The target was an Hpt domain-containing protein: MIFNETTHTQARIDFQRFDRMVPLDHEHLRVLKGLEKPGDLVSFLSDLIQTFTRESPLSVRALHDALQAHNSSAAKYAAHQLKGLASNMGAIKLAELSEAIEIEIEDGRLPDPLNTKTVLERYRSEAIDLLVRDWKA

The starting binder was a nanobody, numbered sequentially along its chain: QVQLQESGGGLVQPGGSLRLSCAASGSISSGMLLGWYRQAPGKQRELVAAIFENGLAYYADSVKGRFTISRDNAKNTVYLQMNSLKPEDTAVYYCTALDLRLKELYWGQGTQVTVSS

Here is the predicted structure of the unmutated complex.
């Protein structure tokens, strides 16, 4: 009996690799915090965290919808946007997963919409919880 | 090495508008956070606005809705459109570039903005 080699379009993302990553790059965040001088009237990092909190779920939703529709171009764009948002905040686990997703889509392999959304939402929520707890003034 | 040169400052009446430009030269890396700080006489410098390479922009509360930061990566230029100017916006405005990987912050020489009747 010969096993059939099927599904060359299936994504090959190893979620265990990402689960072991730290959620935040603290050196990146210290550099961003350093832009806030003592006596600044506005908390720069708090504004960035608020924007990330507001914008990142929109990118996750857009990625899910594009994957559901088998729209590779829109899916790649949404993954790229999420990578950018996460990278700006030093949310390195989320950023690296988003990049891996973008690469798989580029290679013609669309990940499962529900599983992808579930993992991205977990990593996004983890990053936000830590940003708000440890970095928001 | 990055060199930054501001232009577009001047004297304007309250309610008026100005557009600041900042040309960047030298070794501009992708991923730099570009921004504008200002310093009024006798006060500390404060962040006015910042913009990431991907166009995500942040503003001080005092300027939200009145100021818009933008960047033209092809020209290595960042802009600050300032509308509905108030006397409290009077300051020297400094263009900045922050290389987050190298942890290097570059400053321009500043351009004076004066808002008075």
């Amino acid at each position: 009996m010969i096993f059939n080699e099927t599904t060359h379009t299936q994504a090959r993302i190893d979620f265990q690799r990402f689960d072991r990553m730290v959620p935040l790059d603290h050196e990146h965040l210290r550099v961003l915090k350093g832009l806030e001088k003592p006596g600044d009237l506005v908390s720069f990092l708090s504004d960035l965290i608020q924007t990330f909190t507001r914008e990142s779920p929109l990118s996750v939703r857009a990625l899910h919808d594009a994957l559901q529709a088998h729209n590779s171009s829109a899916a790649k764009y949404a993954a790229h946007q999420l990578k950018g948002l996460a990278s700006n905040m030093g949310a390195i686990k989320l950023a690296e997963l988003s990049e891996a997703i973008e690469i798989e889509i580029e290679d013609g392999r669309l990940p499962d919409p529900l599983n992808t959304k579930t993992v991205l939402e977990r990593y996004r929520s983890e990053a936000i919880d830590l940003l708000v707890r440890d970095w928001k003034a | 090495q990055v060199q930054l040169q501001e232009s577009g400052g001047g004297l304007v009446q309250p309610g008026g508008s100005l557009r600041l430009s900042c040309a960047a030269s030298g070794s501009i890396s992708s991923g730099m956070l570009l921004g504008w700080y200002r310093q009024a006489p006798g006060k500390q410098r404060e962040l006015v606005a910042a913009i990431f390479e991907n166009g995500l922009a942040y503003y001080a509360d005092s300027v939200k809705g009145r100021f818009t930061i933008s960047r033209d990566n092809a020209k290595n230029t960042v802009y600050l459109q300032m509308n509905s100017l108030k006397p409290e916006d009077t300051a020297v405005y400094y263009c900045t570039a922050l290389d987050l990987r190298l942890k290097e912050l570059y400053w321009g020489q500043g351009t004076q903005v004066t808002v008075s009747s």

All structures and binding outcomes described here were predicted by a model, not measured.

The first mutant changed L to F at position 33 in CDR1, where the leucine rested against target F44. Our model estimated that this diminished binding. The binder could not be placed reliably, so crowding of F44 by the larger ring was only a possible cause.

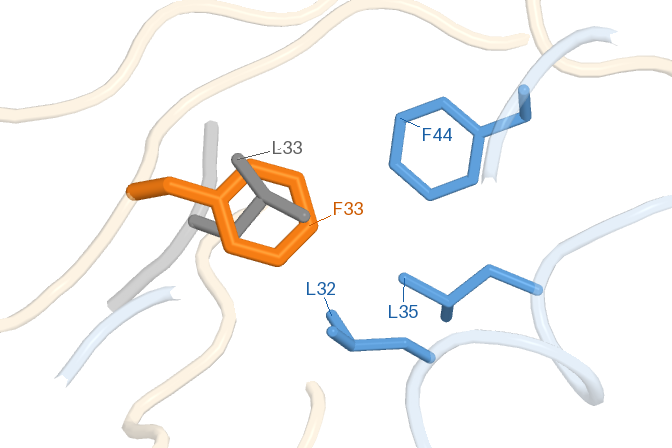
L to F at position 33, with the old side chain in gray, the new one in orange, and target L32, L35 and F44 in blue. Each close-up shows one of several predicted models, with close polar atoms joined by dashes; the text counts only contacts that most of the models share.

L to N at position 98 replaced a CDR3 leucine that packed against target V31 and L35. The predicted interface was worse than that of the baseline, still the starting design. No dependable pose emerged, but a polar amide probably suited these hydrophobic neighbors poorly.

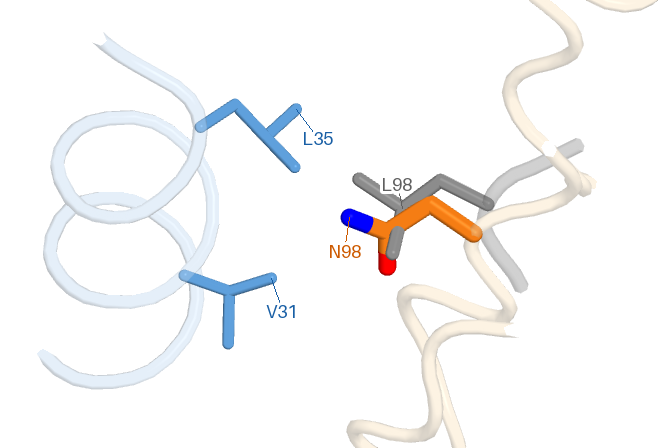
L to N at position 98, with target V31 and L35.

F to N at position 52 removed a CDR2 ring that lay against target L48 and N88. With this substitution, the nanobody was predicted to become a weaker binder. Its placement was uncertain, and the amide may have been unable to replace the ring's broad packing surface.

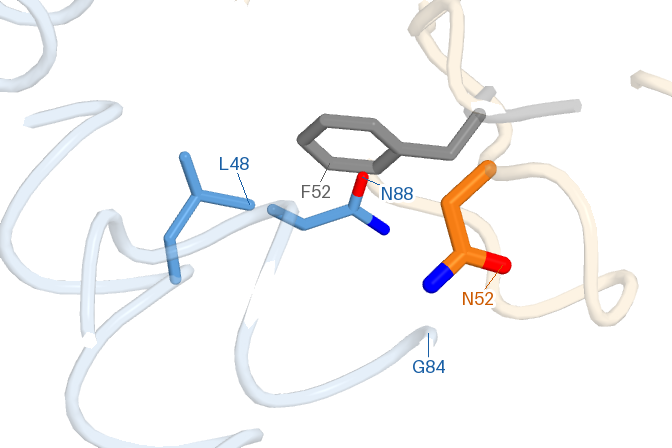
F to N at position 52, with target L48, G84 and N88.

F to A at position 52 cut the same side chain back to a methyl group. The model estimated that binding fell. It offered no trustworthy contacts, though alanine would plausibly leave a gap beside target L48.

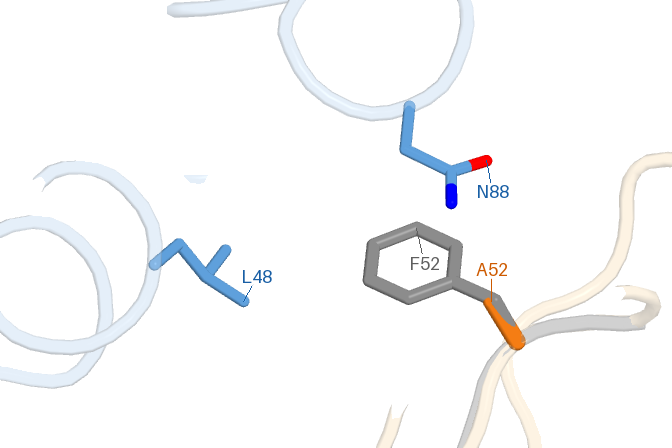
F to A at position 52, overlaid on the baseline pose, with target L48 and N88.

F to S at position 52 exchanged that ring for a small hydroxyl side chain. The modelled interface was poorer than the baseline's. The pose was unresolved, and serine presumably lacked the bulk to cover target L48 and N88.

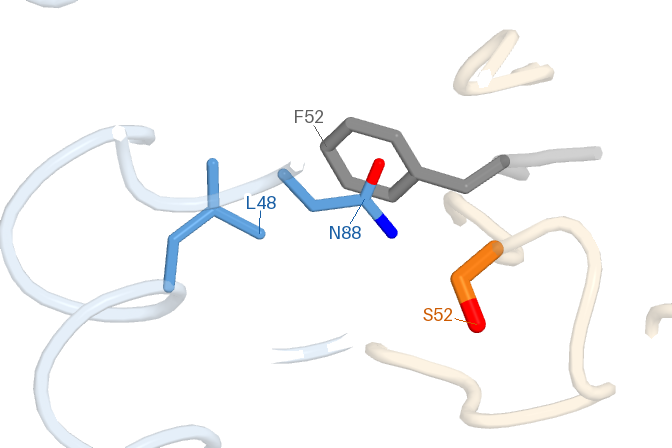
F to S at position 52, with target L48 and N88.

L to V at position 56 shortened a CDR2 residue that leaned on target T51. The nanobody became a tighter binder in the prediction, and this mutant became the baseline. The valine only grazed target T51, L85 and N88, so its own contacts did not explain the gain. A smaller side chain may have let its neighbors settle better.

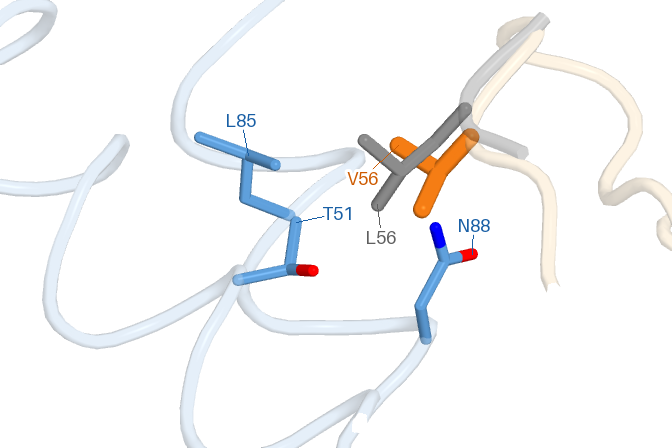
L to V at position 56, with target T51, L85 and N88.

F to S at position 52 was then tried alongside V56, again removing the ring from target L48 and N88. Our model estimated a large loss of binding. No reliable pose was found, consistent with the ring being needed whichever residue occupied position 56.

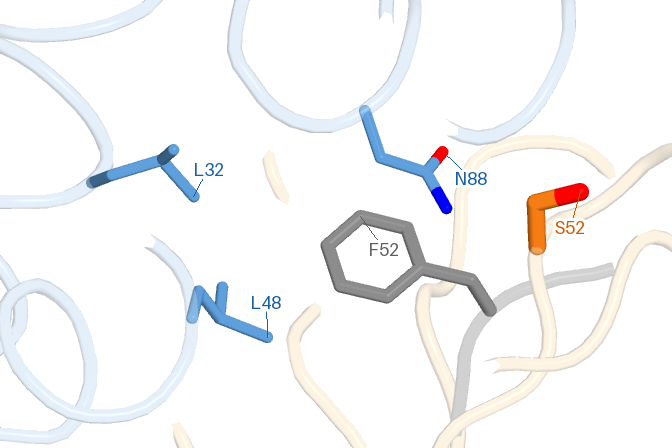
F to S at position 52, with target L32, L48 and N88.

L to F at position 98 put an aromatic ring where leucine had met target V31 and L35. The computed interface fell below the baseline's. Phenylalanine still reached both residues, but the binder shifted, losing the hydrogen bond from its N54 to target N88 and the packing of its L100 on target H28. The extra bulk seemed to be accommodated at the expense of other contacts.

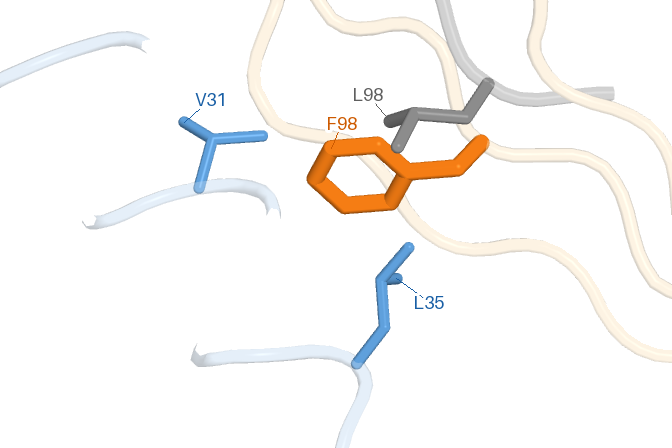
L to F at position 98, with target V31 and L35.

L to R at position 98 swapped the same leucine for a long, positively charged residue. The result was predicted to be a much weaker binder. It had no well-defined pose, and burying a charge against target V31 and L35 would probably be costly.

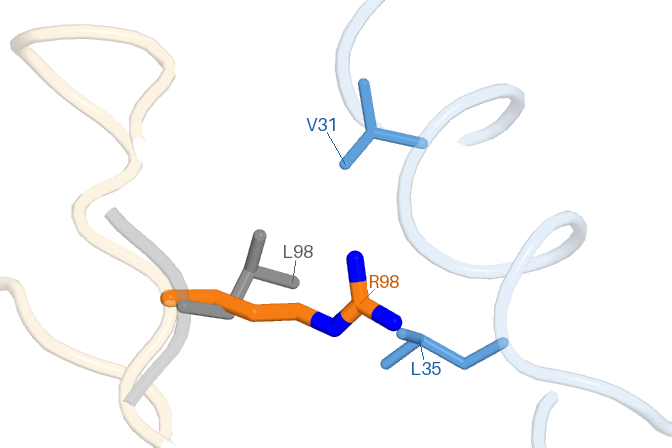
L to R at position 98, overlaid on the baseline pose, with target V31 and L35.

Y to M at position 58 replaced a CDR2 tyrosine that, in this baseline, contacted target F44 and D47. The model estimated that the substitution reduced binding. Methionine lay against target L48 instead, the binder moved, and its L98 lost touch with target V31. A flat, rigid ring may have held the orientation better than a flexible chain could.

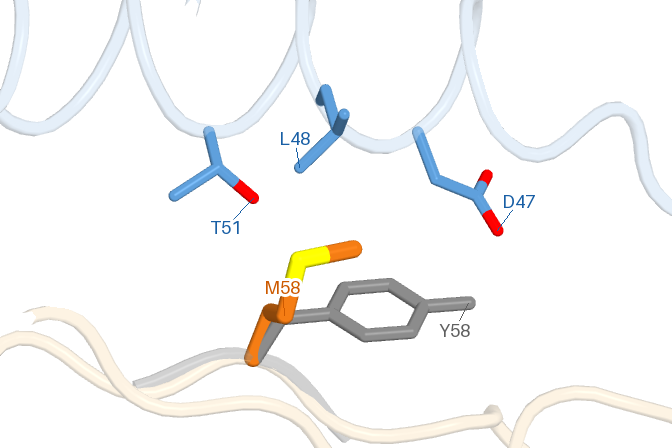
Y to M at position 58, with the earlier binder overlaid on the new pose beside target D47, L48 and T51.

N to W at position 54 removed a CDR2 asparagine that hydrogen-bonded to target N88. The predicted interface was far worse than the baseline's. The new contacts could not be trusted, and either the missing amide or the bulky indole might have been responsible.

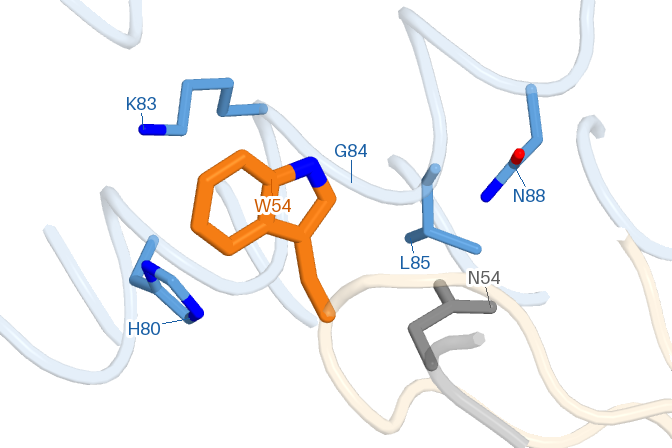
N to W at position 54, with target H80, K83, G84, L85 and N88.

L to H at position 98 brought an imidazole to the leucine's site on target V31 and L35. With it, the nanobody was expected to bind far more weakly. The model did not settle on a pose. As with asparagine and arginine, polarity was a likely problem, while the phenylalanine mutant suggested that shape mattered too.

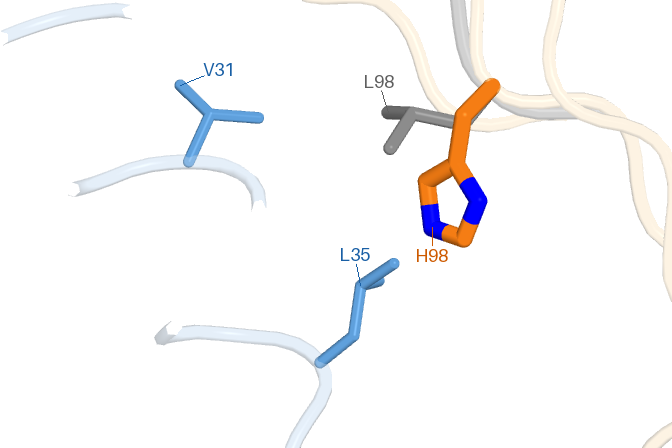
L to H at position 98, overlaid on the baseline pose, with target V31 and L35.

Y to W at position 58 enlarged the ring that sat against target F44 and D47. Our model estimated that this boosted binding, and W58 joined V56 in the baseline. Tryptophan kept both contacts and added a hydrogen bond to D47. The binder's framework Y37 also regained a hydrogen bond to the backbone of target L35, seen in the starting design. The indole probably suited this spot by combining a wide nonpolar face with a hydrogen-bond donor.

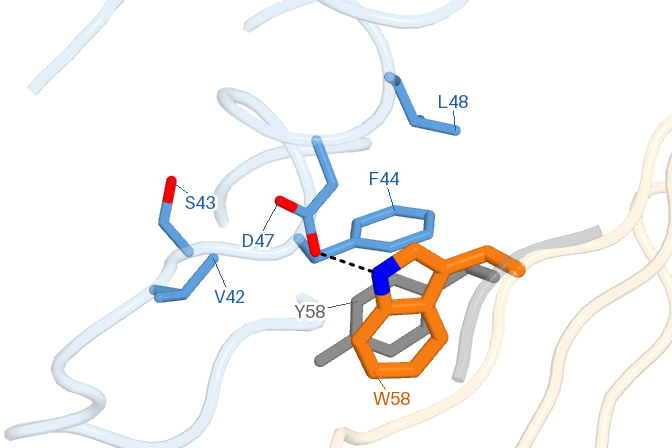
Y to W at position 58, with target V42, S43, F44, D47 and L48.

K to Y at position 103 replaced a CDR3 lysine that lay along target E27 and V31. The modelled interface was better than the baseline's, and the substitution was carried forward. Tyrosine retained both contacts and reached target H28, while the binder's framework Q44 came to rest on target K37. The ring's added packing apparently outweighed any benefit of a positive charge near E27.

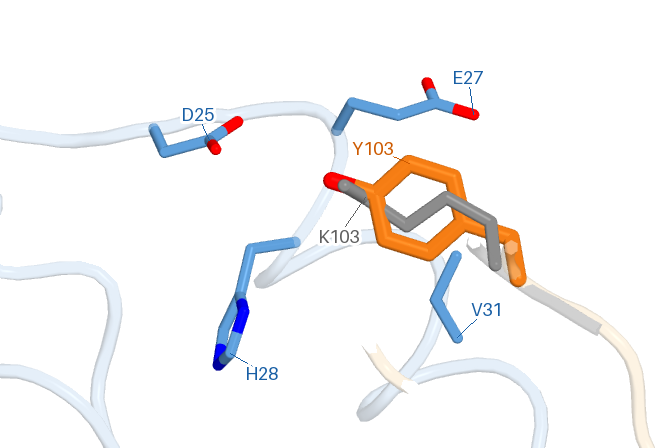
K to Y at position 103, with target D25, E27, H28 and V31.

A to Y at position 50 put a large ring in place of a CDR2 methyl group that touched target F44. The nanobody became a far weaker binder in the prediction. Tyrosine contacted target L35 as well as F44, but binder Q44 parted from target K37, and binder Y103 from target H28. The ring may have acted as a wedge between closely fitting surfaces.

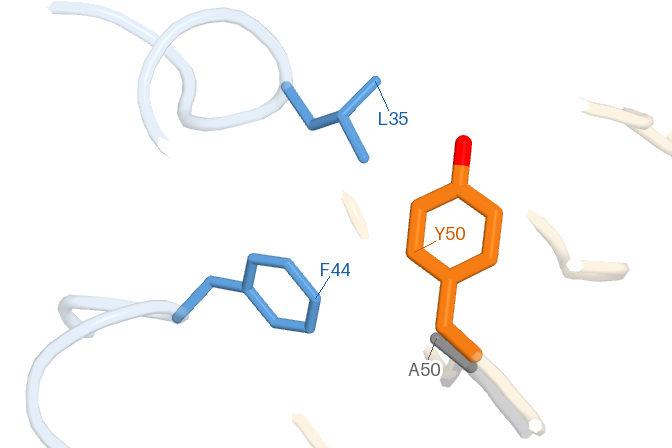
A to Y at position 50, with target L35 and F44.

The best design combined L to V at position 56, Y to W at position 58 and K to Y at position 103. Its interface was modelled with confidence and was predicted to be far better than the starting one: QVQLQESGGGLVQPGGSLRLSCAASGSISSGMLLGWYRQAPGKQRELVAAIFENGVAWYADSVKGRFTISRDNAKNTVYLQMNSLKPEDTAVYYCTALDLRLYELYWGQGTQVTVSS

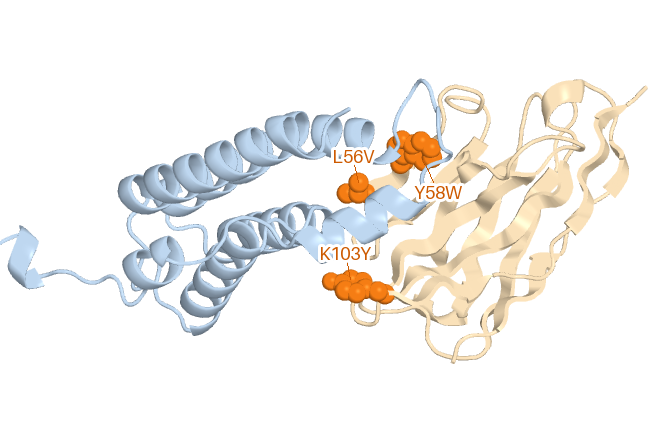
The final complex, with the target in pale blue, the binder in pale orange and the substituted side chains as orange spheres.

Overall, the predictions favored a binder that covered the target's hydrophobic helical surface with closely fitted side chains. Binder L47, A50 and W58 surrounded target F44, binder F52 covered target L48, and binder L98 and L105 met target L35, with L98 also reaching V31. Polar contacts completed the interface: binder Y37, N54 and W58 hydrogen-bonded to the target's L35 backbone, N88 and D47, respectively, and binder E46 formed a salt bridge with target K37.

Among the residues tried, the model preferred the aromatics F52, W58 and Y103, leucines at 33 and 98, asparagine at 54, and the compact A50 and V56. It disfavored small or polar replacements at 52, polar or charged residues at 98, methionine at 58, and larger aromatic side chains at 33, 50, 54 and 98.